Fitting an antibody Fv to an XRE family regulator

How does a binder grip a surface where greasy side chains lie among charged ones? Burying leucine, isoleucine and valine pays, but covering a neighboring glutamate or lysine costs it water, which a polar partner may have to replace. That is the problem at this largely helical site on an XRE family transcriptional regulator from Euryarchaeota.

Target sequence: MGLKSPCEEVALKVLPMIRGELARELVERGLSKKEVAEILGVTVAAISQYTKGKRGVLKDERIRENIKDLAEEIVSGKIKGDDLSRKICEICGMIRKNAEQS

Starting Fv: VH: QVQLVQSGAEVKKPGSSVKVSCKASGGEKKPPQSSWVRQAPGQGLEWMGRIEFGGGTANYAQKFQGRVTITADKSTSTAYMELSSLRSEDTAVYYCARDKLSARSLALYLDYWGQGTLVTVSS VL: DIQMTQSPSSVSASVGDRVTITCRASQGIKDYLAWYQQTPGKAPKLLIYAASTLQSGVPSRFSGSGSGTDFTLTISSLQPEDFATYYCQQQYDGISTFGPGTKVDIK

This is the structural model for those sequences.
């Protein structure tokens, strides 16, 4: 298939960036890399790559602030486990909307 | 092993303030956040609020909003709880406890507790 | 804030007895409930979190069940060290509350 859905294309390109920024924020807030890997559904090796700045670097400051807020909500108990995917999807949606308006 | 060590007992007059410290020590990592819980003599546990060490954000139970301030100093791994406008009913043992986050459920629970600090408010 | 109640407020029991304590939340909290044990003069000790997950080092005679609004702590065969006060705690929305406690006394 030569076409991908807008959600699928954004997820393939952008989701590693969101996970990377979120991983850096969670590790900075004192979670172990193993704990963060479990939360994000990735490997500990991936977390190590994200925290070294080798992958998932977001440039948009407003998006980074939203991810920082999400990390704070997670460690403060304001996010339920089944709501995390929804919150990440909301951030993906903000990135897609910004791209459509450029 | 993480230990939470609290400051010593205090006697205070009504209308004054008290500031209790809670230092994390003995572990390889700073706790990501801690809660404050009090217990009046012969009474149950009462959650007061929580501070997240990395971001400095505090959340308070409605009953204590406006009277309690919870802060943290990450350079010394110490959290503080300050309760103002003290009344005799604020006489209690004040505990700090570590909030641990379950990665699977994102549920919080208090897995390590400090020894408690008795605050007595009397005229 | 979410209100928690516990039943009974106290129970007299003998070593070997099965003891059941209930906890009720004023609204649905899914499984975001923990149970603590407190002996006199000591800080509370975590027994169970996520409604039914036993904390490391806690004897298997302790078990928890429930979800939503109704929760139960069970001690299958009471031991001398189990005479204490038991508290439930919810942390569903970032603001926590404890139940009023259930005292388990020797009969």
């Amino acid at each position: 298939m030569g076409l991908k859905s807008p959600c699928e294309e954004v997820a393939l390109k952008v989701l590693p960036m969101i996970r990377g920024e979120l991983a850096r924020e969670l590790v900075e807030r004192g979670l172990s890399k193993k704990e963060v890997a479990e939360i994000l559904g990735v490997t500990v090796a991936a977390i190590s790559q994200y925290t070294k700045g080798k992958r998932g670097v977001l440039k948009d400051e407003r998006i980074r602030e939203n991810i920082k807020d999400l990390a704070e909500e997670i460690v403060s108990g304001k996010i339920k486990g089944d709501d995390l995917s929804r919150k990440i999807c909301e951030i993906c949606g903000m990135i897609r909307k910004n791209a459509e308006q450029s | 092993q993480v230990q939470l060590v609290q400051s010593g007992a205090e006697v205070k007059k009504p209308g004054s303030s008290v500031k209790v410290s809670c230092k994390a020590s003995g572990g390889e990592k700073k706790p990501p956040q801690s809660s404050w819980v009090r217990q009046a003599p012969g009474q149950g546990l009462e959650w007061m609020g929580r501070i997240e060490f990395g971001g400095g954000t505090a959340n308070y139970a409605q009953k204590f909003q406006g009277r309690v301030t919870i802060t943290a100093d990450k350079s010394t791994s110490t959290a503080y709880m300050e309760l103002s406008s003290l009344r005799s009913e604020d006489t209690a043992v004040y505990y700090c406890a570590r909030d641990k986050l379950s990665a699977r459920s994102l549920a919080l629970y208090l897995d390590y507790w400090g020894q408690g600090t008795l605050v007595t408010v009397s005229s | 804030d979410i209100q928690m109640t516990q039943s009974p407020s106290s129970v007299s029991a003998s070593v070997g007895d099965r003891v059941t304590i209930t906890c009720r939340a004023s609204q649905g909290i899914k499984d975001y409930l923990a149970w603590y044990q407190q002996t006199p003069g000591k800080a509370p000790k975590l027994l169970i979190y996520a409604a039914s997950t036993l904390q490391s080092g806690v004897p298997s005679r302790f078990s928890g069940s429930g979800s939503g609004t109704d929760f139960t702590l069970t001690i299958s065969s009471l031991q001398p060290e189990d005479f204490a006060t038991y508290y439930c705690q919810q942390q569903y929305d970032g603001i926590s509350t404890f139940g009023p406690g259930t005292k388990v006394d020797i009969k």

H: and L: mark the binder's heavy and light chains, and residues without a prefix belong to the target. Numbering runs sequentially along each chain and follows no antibody scheme. All structures and outcomes here are computed, not measured in the lab. Each design is made from, and compared with, the working design, meaning the best so far.

Design 1. What happens with H:G55S in CDR-H2, H:L108Y in CDR-H3 and L:K30H in CDR-L1? Prediction: the calculation disfavors the set. Originally H:G55 grazes R29, H:L108 rests on S76 and G77, and L:K30 forms a salt bridge with D82. The variant has no reliable pose. A mostly neutral histidine may give up the bridge, or tyrosine may crowd the target, but the effects cannot be separated.

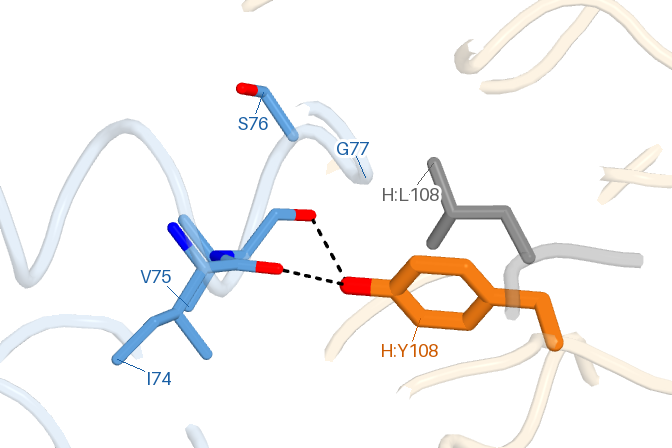
H:L108Y beside target I74, V75, S76 and G77, with the old side chain gray, the new one orange and target residues blue. Throughout, dashed lines are the polar contacts of just the one model drawn; the text goes by what most predictions agree on, which may be fewer bonds.

Design 2. How do H:L106N in CDR-H3 and L:G94M in CDR-L3 fare together? Prediction: this is expected to be a much weaker binder. H:L106 normally nestles among I39, I79, K80, G81 and L84, while L:G94 makes a backbone hydrogen bond with G77. No trustworthy model of the new complex emerges. Asparagine is close to leucine in size but polar, so it plausibly suits that greasy patch poorly; methionine could also disturb its loop.

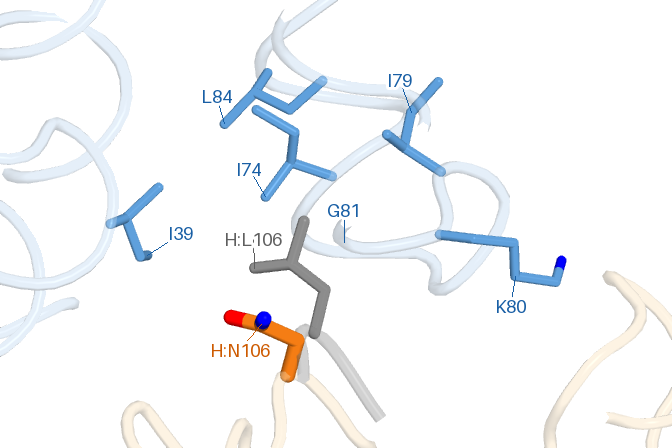
H:L106N laid onto the earlier design's pose, with target I39, I74, I79, K80, G81 and L84.

Design 3. What does H:Q33G do in CDR-H1? Prediction: the design is predicted to bind worse. Glutamine hydrogen-bonds to the backbone of V75, and glycine has no side chain to do so. The new pose is uncertain, but this lone replacement suggests that the bond, or the firmer loop that glutamine gives, matters.

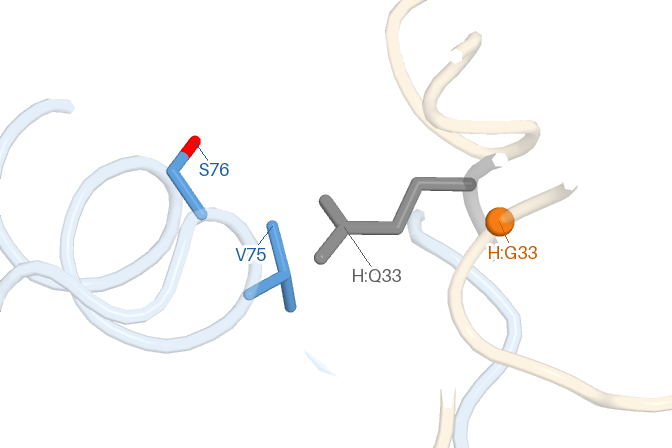
H:Q33G with target V75 and S76.

Design 4. And H:A103P in CDR-H3? Prediction: the calculation favors it. Alanine lies against E38 and I39, whereas proline lies against E35 and E38. Its ring can cover the carbon stems of these glutamates and restricts the backbone, which may hold the loop in a useful shape. H:A103P enters the working design.

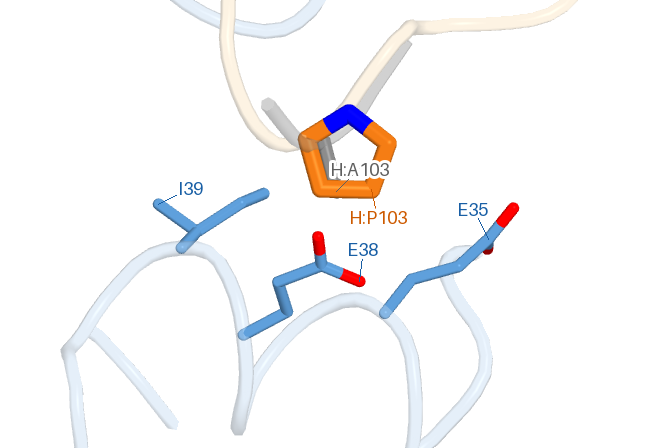
H:A103P with target E35, E38 and I39.

Design 5. What follows from H:G54E in CDR-H2 with L:D93V in CDR-L3? Prediction: the pair is strongly disfavored by the calculation. H:G54 only brushes E28 and R29, as L:D93 does G77 and K80. The variant cannot be placed with confidence. The new glutamate might be repelled by E28, and valine removes a negative charge near K80; either could contribute.

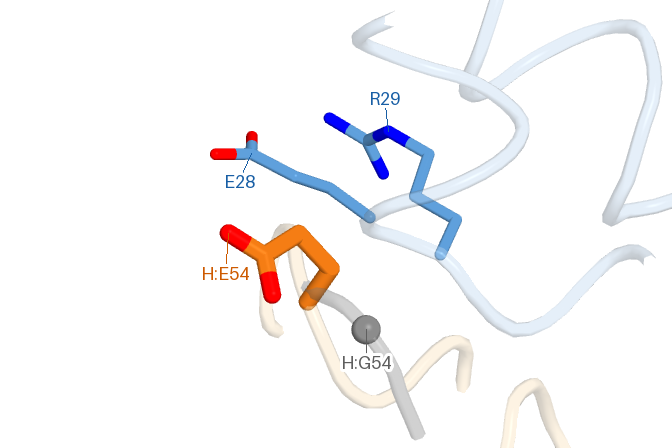
H:G54E with target E28 and R29.

Design 6. What about H:G54Y with H:G55S, both in CDR-H2? Prediction: this is expected to be a stronger binder. Where the glycines offered little, H:Y54 now lies across E28 and R29 and hydrogen-bonds to E28, and H:S55 hydrogen-bonds to E72. Elsewhere H:Q33 settles against V75 and H:L106 loses touch with K80. Neutral side chains seem to suit this mixed-charge edge, though the credit cannot be divided. Both are carried forward.

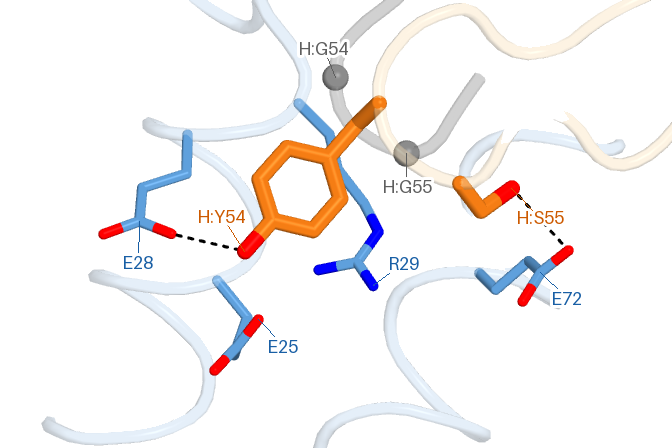
H:G54Y and H:G55S with target E25, E28, R29 and E72.

Design 7. How does CDR-H3 take H:P103L and H:L108I? Prediction: binding is predicted to be much worse. In the working design, H:P103 covers E35, E38 and I39, and H:L108 covers S76 and G77. The variant yields no dependable pose. Both replacements are hydrophobic, so shape is the likelier issue: one removes proline's constraint, and the other moves a branch next to the backbone.

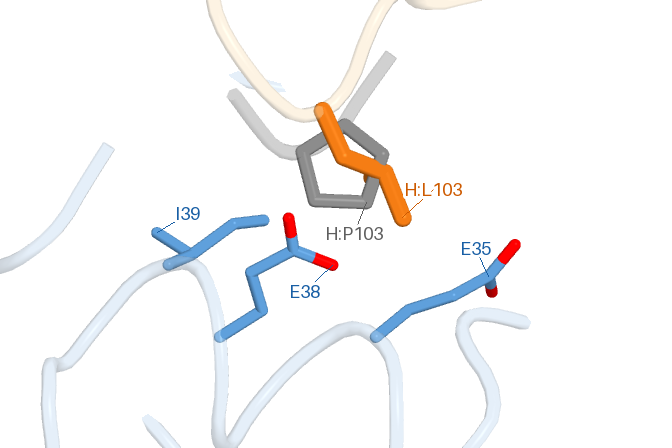
H:P103L with target E35, E38 and I39.

Design 8. What comes of L:Y32W in CDR-L1? Prediction: the calculation finds little difference. Tyrosine leans on K80 and hydrogen-bonds to the backbone of G81. Tryptophan keeps K80 and adds I79 but lacks the bond, perhaps an even trade. The working design retains tyrosine.

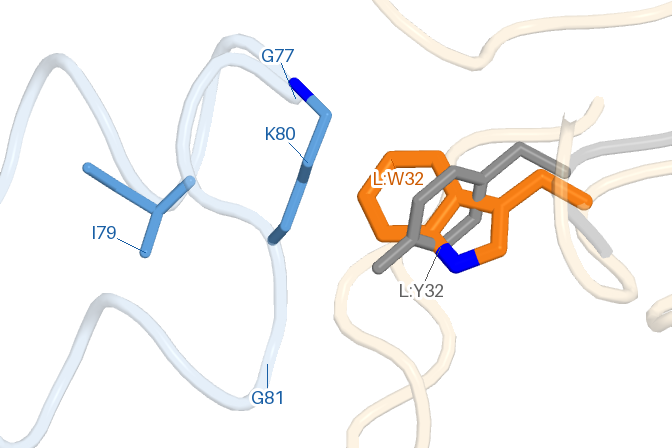
L:Y32W with target G77, I79, K80 and G81.

Design 9. Where do H:R50S in CDR-H2 and H:L106Y in CDR-H3 lead? Prediction: to what is expected to be a far weaker binder. Beforehand, H:R50 hydrogen-bonds to the backbone of S76, and H:L106 fits among I39, I79, G81 and L84. The new arrangement is unresolved. Serine is probably too short for arginine's bond, and tyrosine may be too bulky for leucine's place.

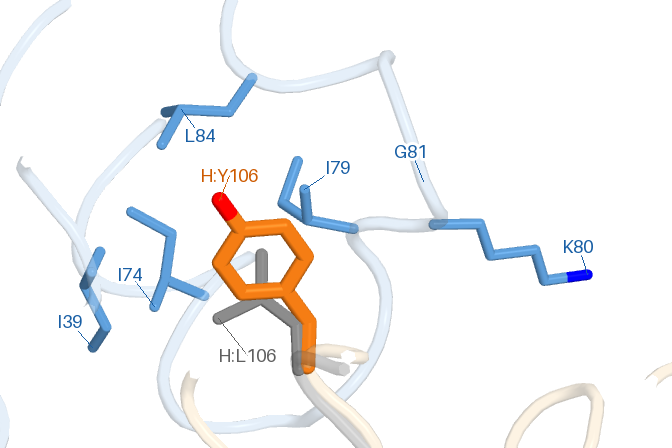
H:L106Y with target I39, I74, I79, K80, G81 and L84.

Design 10. What is the effect of H:E28L in CDR-H1 with H:L101G in CDR-H3? Prediction: the calculation heavily disfavors them. H:E28 hardly reaches G30, but H:L101 sits against L31 and I74. With no credible new pose, the cause is open. Stripping away leucine's hydrophobic contact is the more obvious suspect, though it is not tested alone.

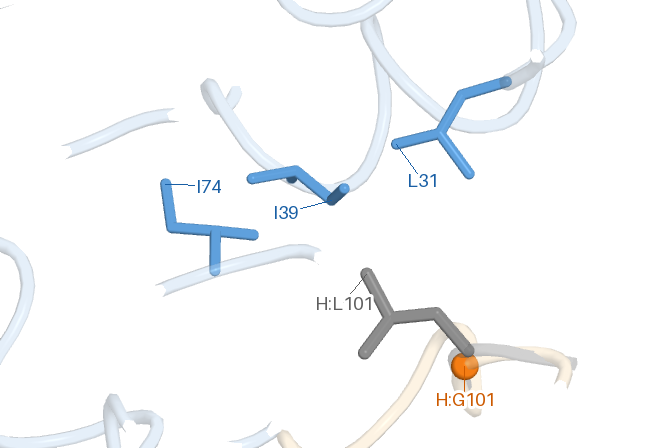
H:L101G laid onto the earlier design's pose, with target L31, I39 and I74.

Design 11. What does H:Y54F change in CDR-H2? Prediction: binding is expected to stay about the same. Phenylalanine loses the hydrogen bond to E28 but still covers E28 and R29, and H:E52 gains contact with E72. The ring therefore appears to matter more than its hydroxyl. The working design keeps H:Y54.

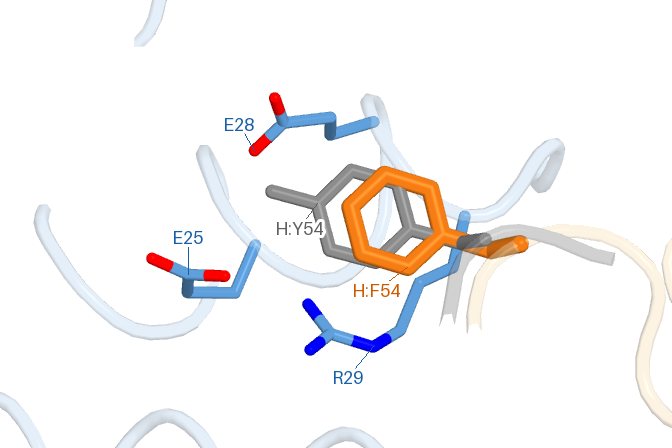
H:Y54F with target E25, E28 and R29.

Design 12. How does H:P32I fare in CDR-H1? Prediction: this design is predicted to bind better. Proline has no lasting target contact, whereas isoleucine reaches G30 and L31. H:K29 also gains a salt bridge with E35 and H:L106 meets I74, while H:S55 loses its bond to E72. A compact hydrophobic side chain seems to suit this target loop, and removing proline may let CDR-H1 adjust. H:P32I is carried forward.

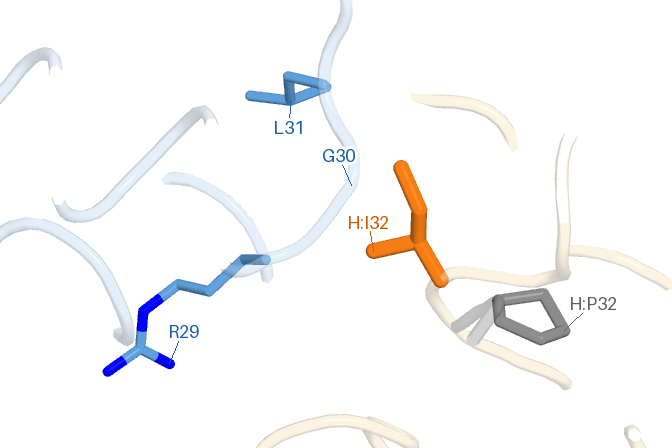
H:P32I with target R29, G30 and L31.

Design 13. What if H:K29Q and H:S34I, in CDR-H1, come with H:E52L in CDR-H2? Prediction: the trio is favored by the calculation. H:Q29 exchanges lysine's salt bridge for hydrogen bonds to E35 and the backbone of G30. Neither H:S34 nor H:I34 steadily contacts the target. H:E52 bridged to R29 and touched V75, but sat near the like charge of E72; H:L52 rests on both E72 and V75. H:S55 regains its bond to E72, while H:T57 leaves E72 and H:L106 leaves I74. Relief of repulsion may outweigh the lost bridges, although no replacement is isolated. All three join the working design.

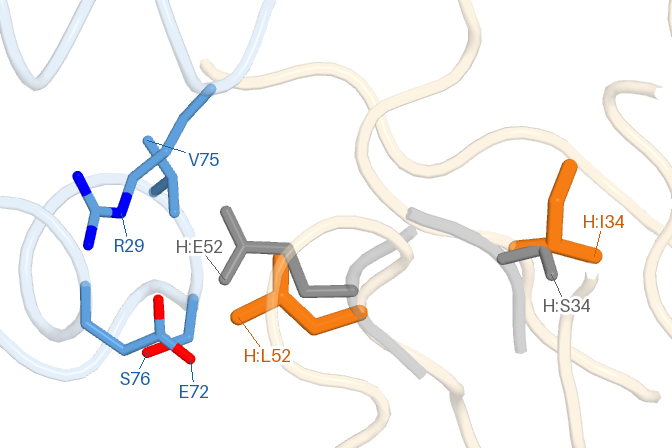
H:E52L and H:S34I with target R29, E72, V75 and S76.

Design 14. What about H:S102N in CDR-H3? Prediction: it is neither favored nor disfavored by the calculation. Neither side chain holds a contact with the target, which probably explains the indifference, even though H:R104 now lies against E38. Serine stays.

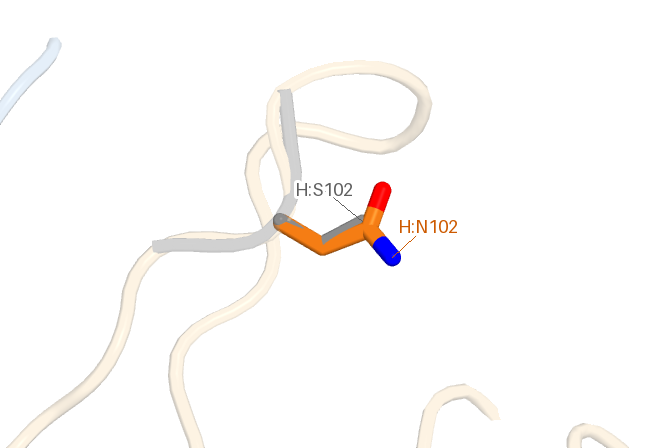
H:S102N, with no target residue close enough to be drawn.

Design 15. How do H:I32F, H:L52F and H:L108R act, one in each heavy-chain CDR? Prediction: they are expected to make a much weaker binder. H:F32 loses isoleucine's hold on G30 and L31, and H:F52 touches S76 instead of E72 and V75. H:R108 trades contact with S76 and G77 for a hydrogen bond to the backbone of V75. H:Q29 and H:Q33 lose their hydrogen bonds, while H:K30 meets G30 and H:P31 meets R29. Together, the larger side chains appear to push the loops out of register.

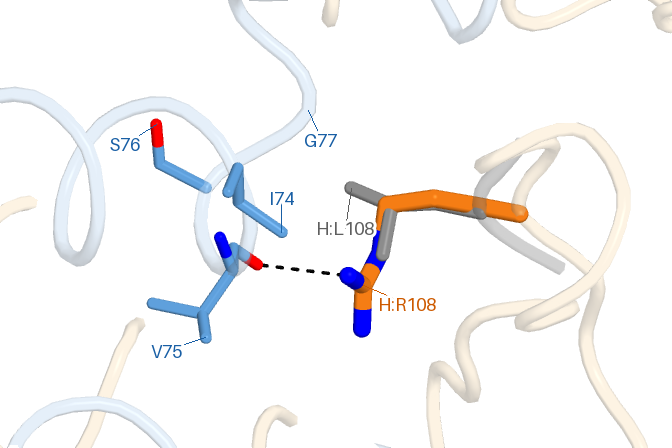
H:L108R with target I74, V75, S76 and G77.

Design 16. What results from H:P103R, H:L106N and H:L108I, all in CDR-H3? Prediction: the design is predicted to bind far worse. The original residues cover E35, E38 and I39, the patch around I79 and L84, and S76 and G77, respectively. No convincing pose is found. Arginine might pair with the glutamates, but any such gain seems too small to offset changing the loop's shape and hydrophobic core.

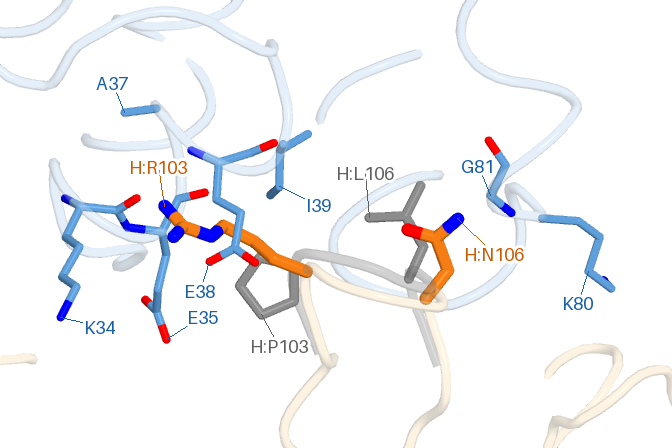
H:L106N and H:P103R laid onto the earlier design's pose, with target K34, E35, A37, E38, I39, K80 and G81.

Design 17. What happens with H:R104K in CDR-H3, L:Y32T in CDR-L1 and L:Y92Q in CDR-L3? Prediction: binding is expected to be roughly unchanged. H:K104 skims E38, as arginine did. Both tyrosines lay against K80, with hydrogen bonds to G81 and K80 respectively; now L:T32 has no steady contact and L:Q92 only grazes K80. H:R50 and H:L52 pick up S76, and H:L52 loses V75. The contacts do not readily explain the tie, unless the heavy chain bears most of the load. None of these is kept.

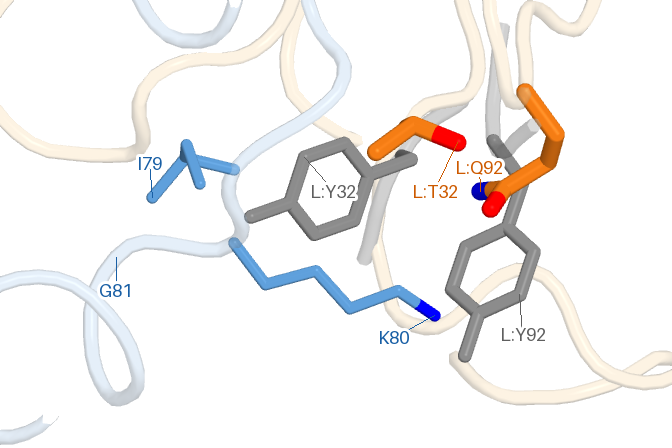
L:Y32T and L:Y92Q with target I79, K80 and G81.

The best overall is design 13, which carries H:K29Q, H:P32I, H:S34I, H:E52L, H:G54Y, H:G55S and H:A103P. It is predicted to bind far better than the start, with moderate confidence in the modelled interface.

Final Fv: VH: QVQLVQSGAEVKKPGSSVKVSCKASGGEQKPIQISWVRQAPGQGLEWMGRILFYSGTANYAQKFQGRVTITADKSTSTAYMELSSLRSEDTAVYYCARDKLSPRSLALYLDYWGQGTLVTVSS VL: DIQMTQSPSSVSASVGDRVTITCRASQGIKDYLAWYQQTPGKAPKLLIYAASTLQSGVPSRFSGSGSGTDFTLTISSLQPEDFATYYCQQQYDGISTFGPGTKVDIK

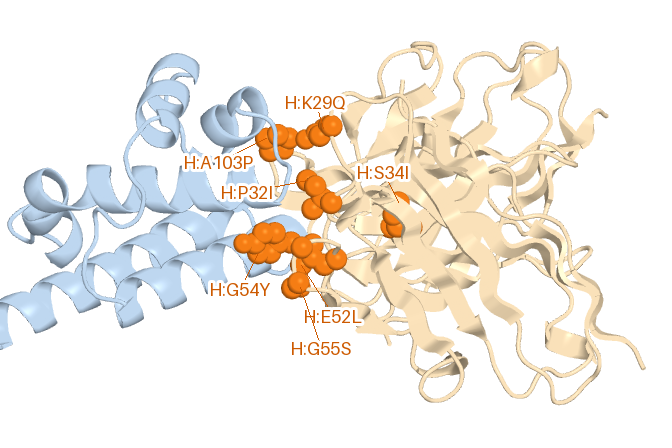
The whole final complex, with the target pale blue, the binder pale orange and side chains that differ from the start as orange spheres.

So what does this target want? The predictions favor a hydrophobic center of modestly sized side chains: H:L106 among I39, I79 and L84, H:L101 against L31, and H:L108 over S76 and G77. Every design altering these leucines is disfavored, though each has other replacements too. Single replacements support proline at H:103, isoleucine at H:32 and the backbone-binding glutamine at H:33.

Around that center, the predictions favor an aromatic ring at H:54 over E28 and R29, leucine at H:52 beside E72 and V75, and neutral hydrogen-bonding groups at H:29 and H:55, all introduced in combinations. Salt bridges from H:K100 to E35, L:K30 to D82 and L:D93 to K80 line the modelled rim, while H:102, H:104, L:32 and L:92 appear tolerant of the changes tried. The calculations argue against acidic side chains near E28 or E72, against shrinking the central leucines or making them polar, and against bulkier residues where compact ones already fit.